A phenylalanine on a strand of the target, a bacterial ThiS family protein, is the landmark of this site. Other hydrophobic side chains share the surface, and loops contribute an aspartate and an arginine. The binder is a helical minibinder of 94 residues.

Target sequence: MLGRNERMVVNVRLFGILAILAGERMVAFEMESGATLGDVITGLGKRFGREFVDRIFRIPGEMHSYCQVFVNDAQVNDLDVELKCNGSPAEVGIILLMASEGG

Starting binder sequence: PSREEVIRRLKEVKEKVERILSAVGVDNRELLEELLRAIEEGDFGGVAVYIGVARQLAEKKLKRDGKEHLIKAVNSKFLGIFSELDDIDEEARQ

A model of the two together, with the target as the first chain:
């Protein structure tokens, strides 16, 4: 039975407007081994609220096309991807690459 | 910092992007011209978008060339550049 397993640390780097909304550029979570990208984003929503999550999701379960996420420096598009820590924290980067309104 | 100093620092960021694209084998003059225009206008959002396009072009080139093993290192460099852009933006607002 996979009850209490090893814990892992996930470091989330927030860029641009996400960092401004959060008030932080780096957020750390302690999660169970096997956590997915979706679990991390759920944690971000619990911490920073609906306005923050709405910048990431166009609709529930679907990120905006301009939202780019990196897991251990690899761009991923799948919320079900499992985070791997291999003896060090998993690193997640989230950036919104939105066209400027006036220029 | 003065407007001229902000533009100078943003141009240094552009040079870093140019060096990465050159090392990967991406030659896209129009992209670099649009990036420069955004820099001279002080459009931090536009600068980020064009740098993001540069990263995507680099990743596609590496995949096309069978060099996928370099993608994480290149992405790491671009994430550092985005962090530097945020530093410049924050300091410019002071």
């Amino acid at each position: 039975m996979l009850g209490r397993n090893e814990r892992m640390v996930v470091n989330v780097r927030l860029f641009g407007i996400l960092a401004i909304l959060a008030g932080e550029r780096m957020v750390a979570f302690e999660m169970e081994s096997g956590a997915t990208l979706g679990d991390v984003i759920t944690g971000l929503g619990k911490r920073f609220g609906r306005e923050f999550v709405d910048r990431i999701f166009r609709i529930p379960g679907e990120m905006h096309s301009y939202c780019q996420v990196f897991v251990n420096d690899a761009q991923v598009n799948d919320l079900d991807v499992e985070l791997k820590c291999n003896g060090s924290p998993a690193e997640v980067g989230i950036i919104l690459l939105m066209a400027s309104e006036g220029g | 910092p003065s407007r001229e100093e902000v533009i100078r620092r943003l141009k240094e960021v552009k040079e870093k992007v140019e060096r990465i694209l050159s090392a990967v084998g991406v030659d896209n003059r129009e992209l670099l011209e649009e990036l420069l225009r955004a820099i001279e206008e002080g459009d931090f959002g536009g600068v980020a978008v064009y740098i993001g396009v540069a990263r995507q072009l680099a990743e596609k080139k590496l995949k096309r060339d069978g060099k996928e093993h370099l993608i994480k290192a290149v992405n790491s460099k671009f994430l550092g550049i985005f962090s530097e852009l945020d530093d410049i933006d924050e300091e410019a607002r002071q």

The binder meets the target mainly through helices 3 and 4. All structures here are modelled, so every effect on binding is a prediction, not a measurement. Each mutant makes one or more swaps in the working design, the best binder so far, and is compared with it.

## Mutant 1: position 46

Gly46 to Arg replaces a helix 3 residue that only grazes target Ser100. The mutant is far inferior by the score and is dropped. No reliable pose emerges; a long, charged side chain may be hard to accommodate here in the starting sequence.

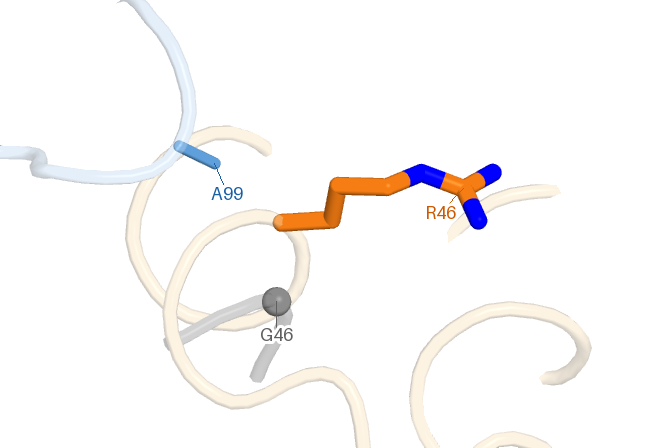
Gly46 to Arg near target Ala99, with the old side chain gray, the new one orange and target residues blue. The close-ups each come from a single predicted structure, whose polar contacts are dashed; the discussion ignores those that don't recur across predictions.

## Mutant 2: position 55

Arg55 to Ala shortens a helix 3 side chain that lies against target Phe70 and hydrogen-bonds to target Gln75. By the score, the result is far inferior, and the binder cannot be placed with confidence. Alanine presumably lacks the reach for either contact.

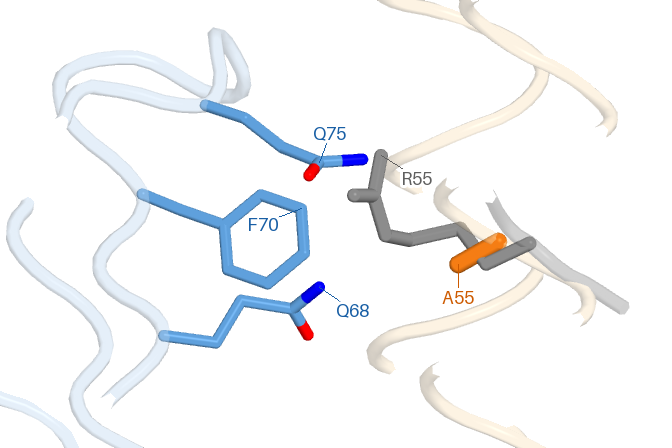
Arg55 to Ala, with target Gln68, Phe70 and Gln75.

## Mutant 3: positions 45 and 83

Gly45 to Ala comes with Ser83 to Asp. The glycine, in helix 3, brushes target Met98; the serine, in helix 4, lightly touches target Arg13, Phe15 and Arg25. The pair is superior by the score and enters the working design.

Ala45 still only brushes target Met98. Asp83 gains a salt bridge and a backbone hydrogen bond with target Arg25, while binder Asp86 loses its backbone bond to that residue. The charge pairing is a plausible cause, though neither swap is tested alone.

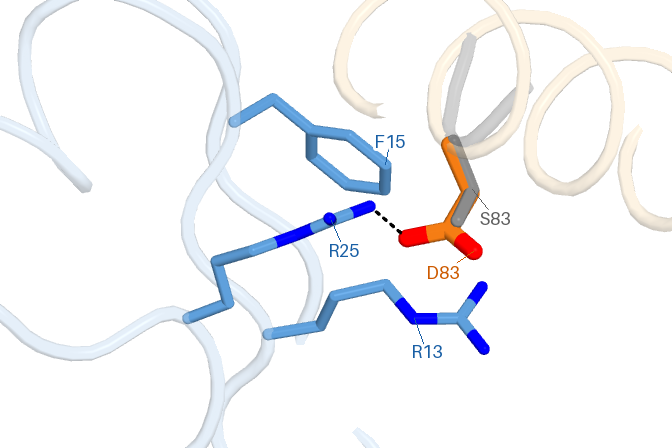
Ser83 to Asp, with target Arg13, Phe15 and Arg25.

## Mutant 4: positions 49, 87 and 93

The swaps are Val49 to Ala, Asp87 to Arg and Arg93 to Gln. Val49, in helix 3, rests on target Leu97, Met98 and Ala99. In helix 4, Asp87 forms a salt bridge with target Arg25, and Arg93 grazes target Ile20. This combination proves far inferior by the score.

Ala49 keeps only faint contacts, and Gln93 has no steady partner. Arg87 puts positive charge beside target Arg25, to which binder Asp83 loses its backbone bond. Thinner packing and repulsion may both contribute.

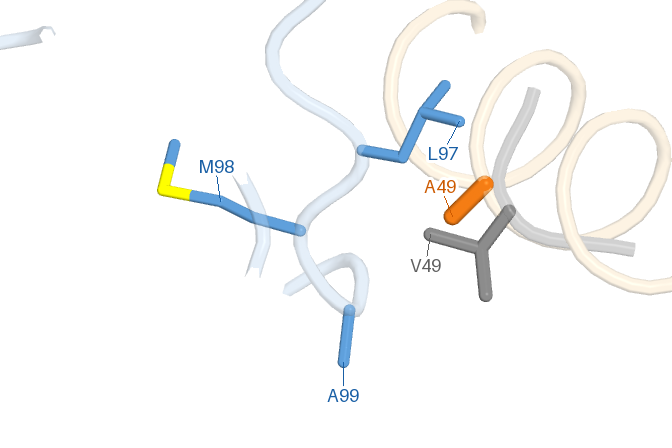
Val49 to Ala, with target Leu97, Met98 and Ala99.

## Mutant 5: position 75

Asn75 to Ser alters a helix 4 residue that fits against target Phe70 and Asp73 and hydrogen-bonds to the latter's backbone. The mutant is far inferior by the score, with no dependable pose. Serine can form hydrogen bonds but is probably too short to make this one while filling the same space.

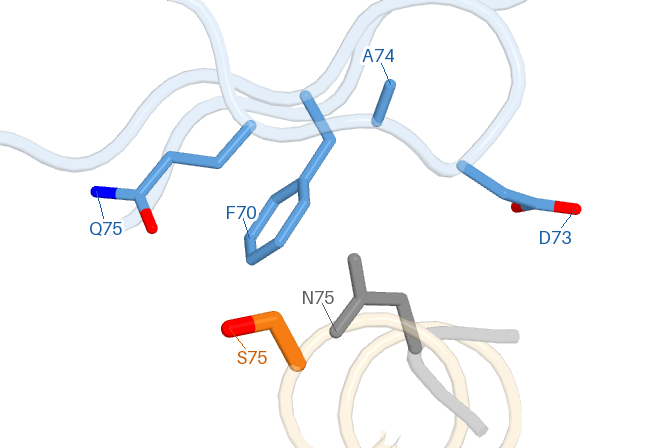
Asn75 to Ser, with target Phe70, Asp73, Ala74 and Gln75.

## Mutant 6: position 93

Arg93 to Thr changes a residue near the binder's end that just reaches target Ile20. It comes out inferior by the score, so arginine stays. Threonine holds no lasting contact with the target, though losing so faint a touch hardly explains the result.

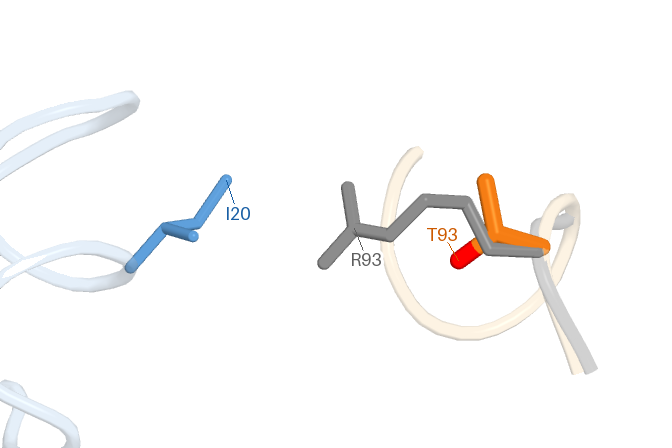
Arg93 to Thr, with target Ile20.

## Mutant 7: position 55

Arg55 to Lys keeps the positive charge on the residue that meets target Phe70 and Gln75. Lysine is far inferior by the score and leaves the pose uncertain. Charge alone seems insufficient: arginine's flat guanidinium group can lie against a ring while donating hydrogen bonds, which lysine's amine imitates poorly.

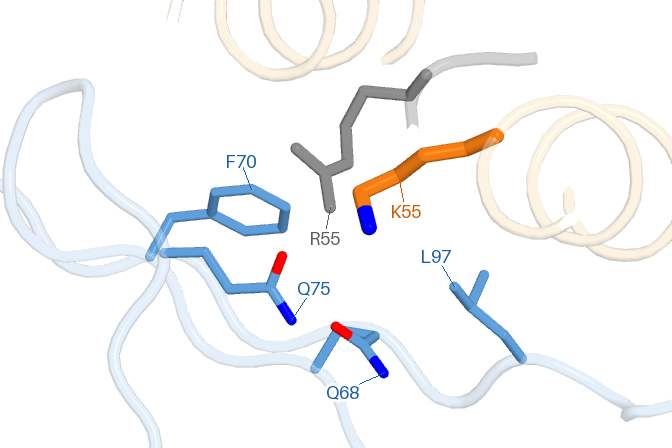
Arg55 to Lys, with target Gln68, Phe70, Gln75 and Leu97.

## Mutant 8: position 75

Asn75 to Val puts a branched hydrocarbon where the amide meets target Phe70 and Asp73. By the score it is far inferior, and no trustworthy pose results. Valine's side chain cannot hydrogen-bond to the target backbone, which likely matters.

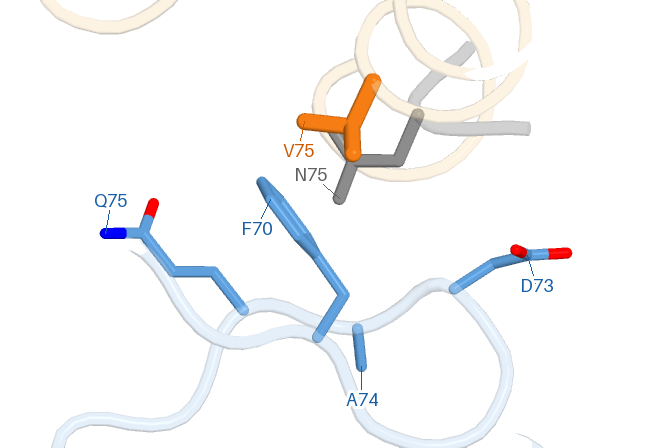
Asn75 to Val, with target Phe70, Asp73, Ala74 and Gln75.

## Mutant 9: position 75

Asn75 to Tyr brings an aromatic ring to the same contact with target Phe70 and Asp73. This mutant is also far inferior by the score, its placement unresolved. With smaller, hydrophobic and larger replacements all losing, the spot appears to need both asparagine's size and its amide.

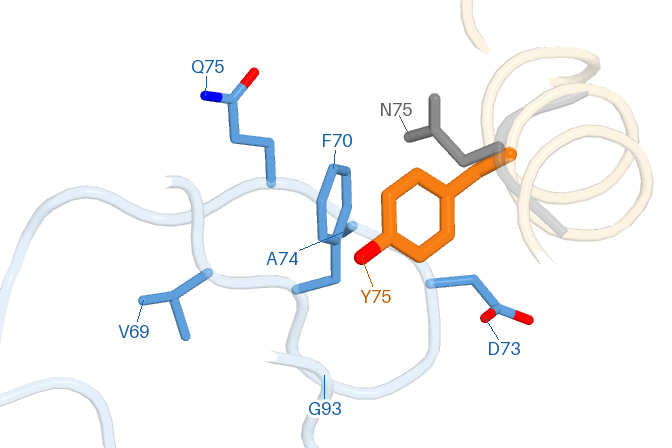
Asn75 to Tyr, laid onto the earlier design's pose, with target Phe70, Asp73 and nearby residues.

## Mutant 10: positions 48, 49 and 59

Helix 3 takes Ala48 to Gly, Val49 to Leu and Glu59 to Arg. Ala48 skims target Leu97, Val49 sits against target Leu97, Met98 and Ala99, and Glu59 skims target Gln75. Together the swaps are far inferior by the score and give no reliable pose. Glycine may loosen the helix, or leucine may crowd the target loop, but the effects cannot be separated.

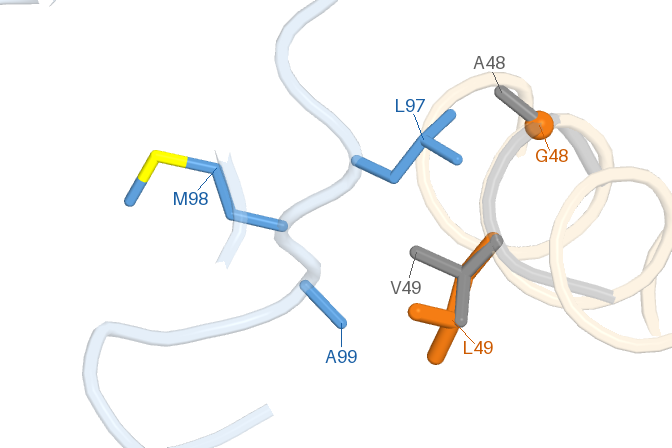
Val49 to Leu and Ala48 to Gly, laid onto the earlier design's pose, with target Leu97, Met98 and Ala99.

## Mutant 11: position 76

Ser76 to Arg lengthens a helix 4 residue in faint contact with target Asp73. Superior by the score, this mutant becomes the working design. Arg76 lies against target Asp73 and forms a salt bridge with it. The gain likely comes from having both the reach and the complementary charge for this acidic loop residue.

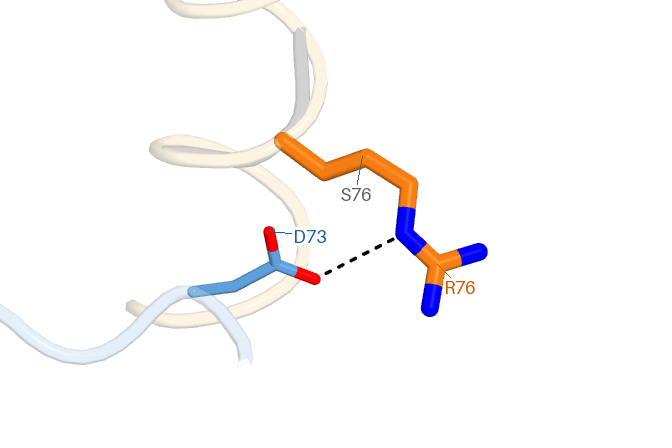
Ser76 to Arg, with target Asp73.

## Mutant 12: positions 55 and 93

Arg55 to Tyr accompanies Arg93 to Tyr. The first arginine engages target Phe70 and Gln75, and the second grazes target Ile20. The outcome is far inferior by the score.

Tyr55 presses against target Phe70 and Leu97 but makes no hydrogen bond to target Gln75, and Tyr93 finds no steady contact. Binder Val49 also loses its packing with target Leu97, as does binder Asn75 with target Asp73. The ring at 55 may unsettle its neighbours, although either swap could carry a cost.

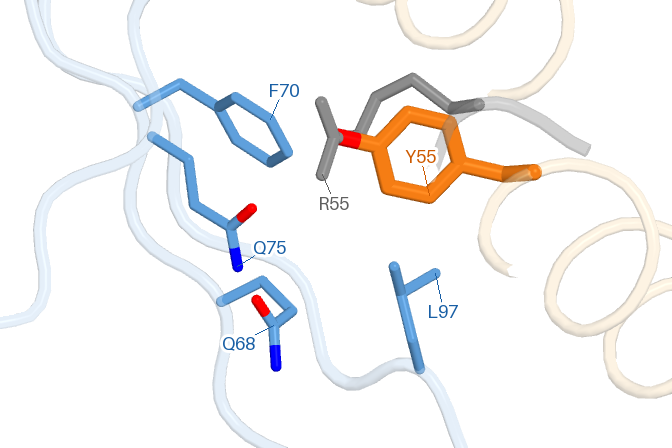
Arg55 to Tyr, with target Gln68, Phe70, Gln75 and Leu97.

## Mutant 13: position 83

Asp83 to Glu adds a methylene to a residue that holds target Arg25 by a salt bridge and a backbone hydrogen bond. The longer acid is far inferior by the score, and the complex is not confidently modelled. Since the charge is unchanged, geometry is the likely issue.

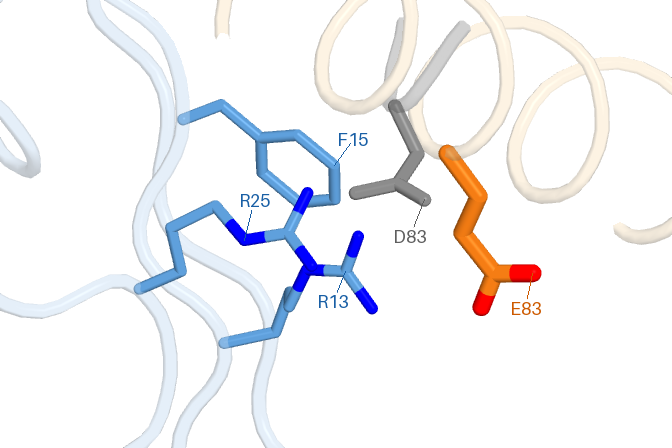
Asp83 to Glu, with target Arg13, Phe15 and Arg25.

## Mutant 14: positions 4, 46 and 53

Glu4 to Ala in helix 1 joins Gly46 to Arg and Val53 to Thr in helix 3. None of the old residues steadily touches the target in the working design. The mutant is superior by the score, and all three swaps carry forward.

Arg46 just reaches target Ala99, while the other two make no steady contact, so the contacts do not explain the gain. Gly46 to Arg loses heavily by itself in the starting design, suggesting that its effect depends on the surrounding sequence.

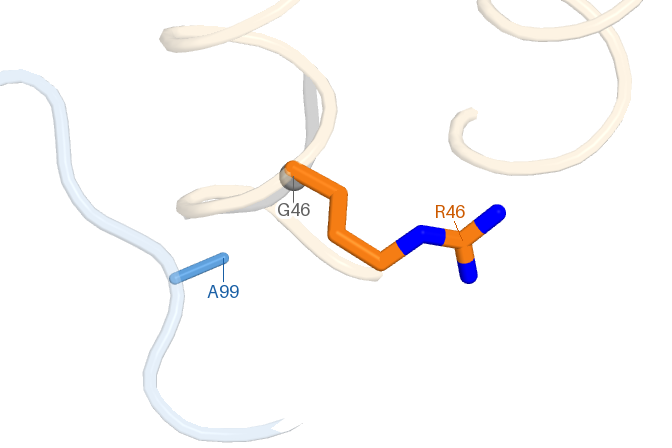
Gly46 to Arg, with target Ala99.

## Mutant 15: positions 76 and 79

Arg76 to Tyr and Leu79 to Ala both fall in helix 4. Arg76 pairs with target Asp73; Leu79 nestles against target Phe15 and Phe70 and makes a backbone hydrogen bond to target Arg13. By the score, the double mutant is far inferior, and it has no convincing pose. Removing a charge partner and hydrophobic bulk could each be costly.

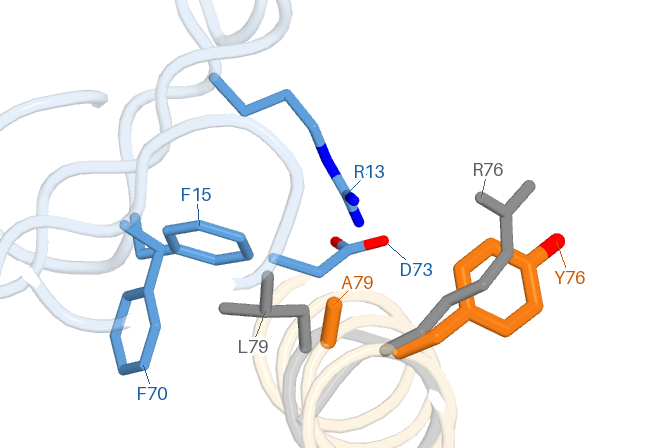
Leu79 to Ala and Arg76 to Tyr, laid onto the earlier design's pose, with target Arg13, Phe15, Phe70 and Asp73.

## Mutant 16: positions 46, 83 and 87

Here the swaps are Arg46 to Leu, Asp83 to Asn and Asp87 to Gln. Arg46 brushes target Ala99, and both aspartates form salt bridges with target Arg25. The set is far inferior by the score, with the binder's position uncertain. Neutral amides cannot form salt bridges, a likely cost, though the leucine may share the blame.

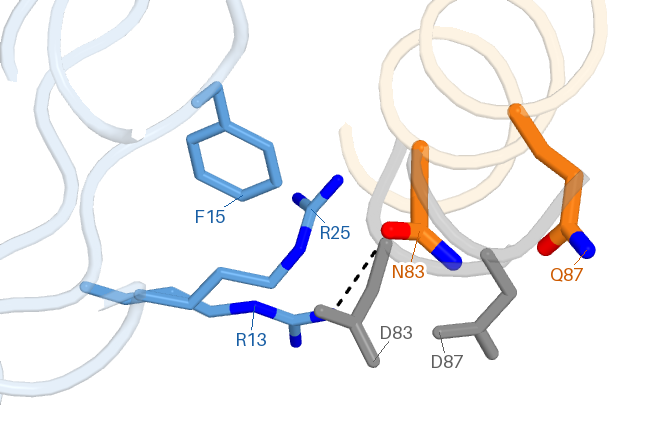
Asp83 to Asn and Asp87 to Gln, with target Arg13, Phe15 and Arg25.

## Mutant 17: position 72

Lys72 to Phe replaces a helix 4 side chain that leans on target Asp73. Phenylalanine turns out far inferior by the score. It contacts both target Asp73 and Ala74, so lost packing is no explanation. A flexible, positive side chain may simply suit this acidic spot better than a nonpolar ring.

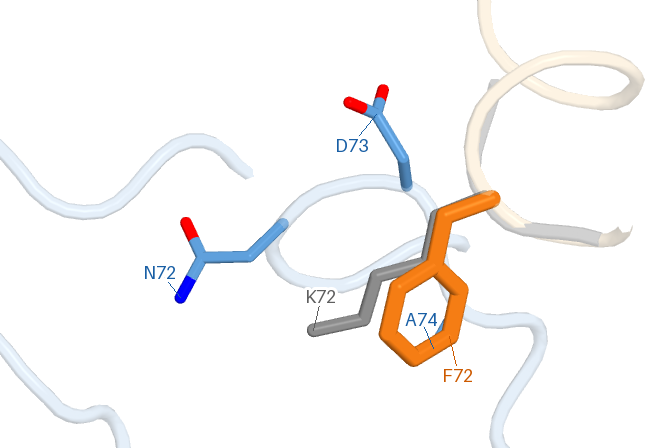
Lys72 to Phe, with target Asn72, Asp73 and Ala74.

## Mutant 18: positions 52, 59 and 79

Gly52 to Tyr and Glu59 to Gln, in helix 3, come with Leu79 to Thr. Gly52 grazes target Leu97, Glu59 grazes target Gln75, and Leu79 engages target Arg13, Phe15 and Phe70. The mutant is far inferior by the score and yields no reliable pose. Tyrosine may not fit where glycine sits, and threonine may cover the target's rings poorly, but no swap is isolated.

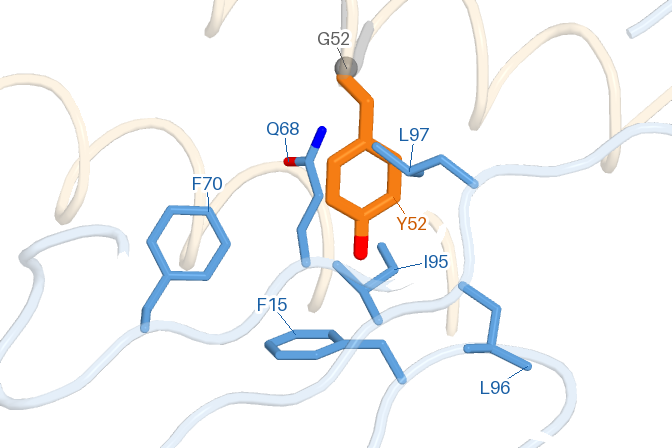
Gly52 to Tyr, laid onto the earlier design's pose, with target Phe15, Gln68, Phe70, Ile95, Leu96 and Leu97.

## The resulting design

Mutant 14 is the best overall, far superior to the start by the score, and its interface is predicted with confidence. It carries Glu4 to Ala, Gly45 to Ala, Gly46 to Arg, Val53 to Thr, Ser76 to Arg and Ser83 to Asp.

Final binder sequence: PSRAEVIRRLKEVKEKVERILSAVGVDNRELLEELLRAIEEGDFARVAVYIGTARQLAEKKLKRDGKEHLIKAVNRKFLGIFDELDDIDEEARQ

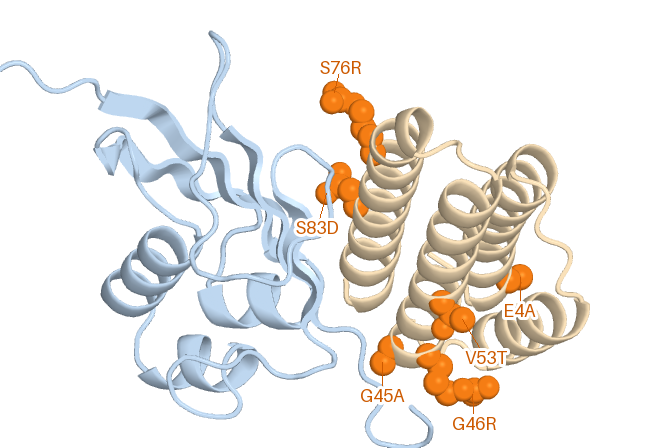
The whole final complex, with the target pale blue, the binder pale orange and side chains that differ from the start as orange spheres.

## What this target wants

The predictions favor a hydrophobic centre. Binder Leu79 covers target Phe15 and Phe70, while binder Phe82, never varied, meets target Phe15, Ile95 and Leu97. Binder Val49 and Ala45 line the target loop from Leu97 to Ala99.

Around that centre, they favor closely fitted polar groups: binder Arg55 against target Phe70 and Gln75, and binder Asn75 bonded to the backbone of target Asp73. Charges are complementary, with binder Lys72 and Arg76 at target Asp73, and binder Asp83, Asp87 and Glu90 around target Arg25. Binder Asp86 adds a hydrogen bond to the backbone of target Gly16.

They disfavor replacing binder Arg55, Asn75 or Asp83, even with similar residues, as well as phenylalanine at 72 and threonine at 93. On the less direct evidence of combined swaps, they also argue against shrinking the central hydrophobic side chains and against neutralizing or reversing the charges that face target Arg25.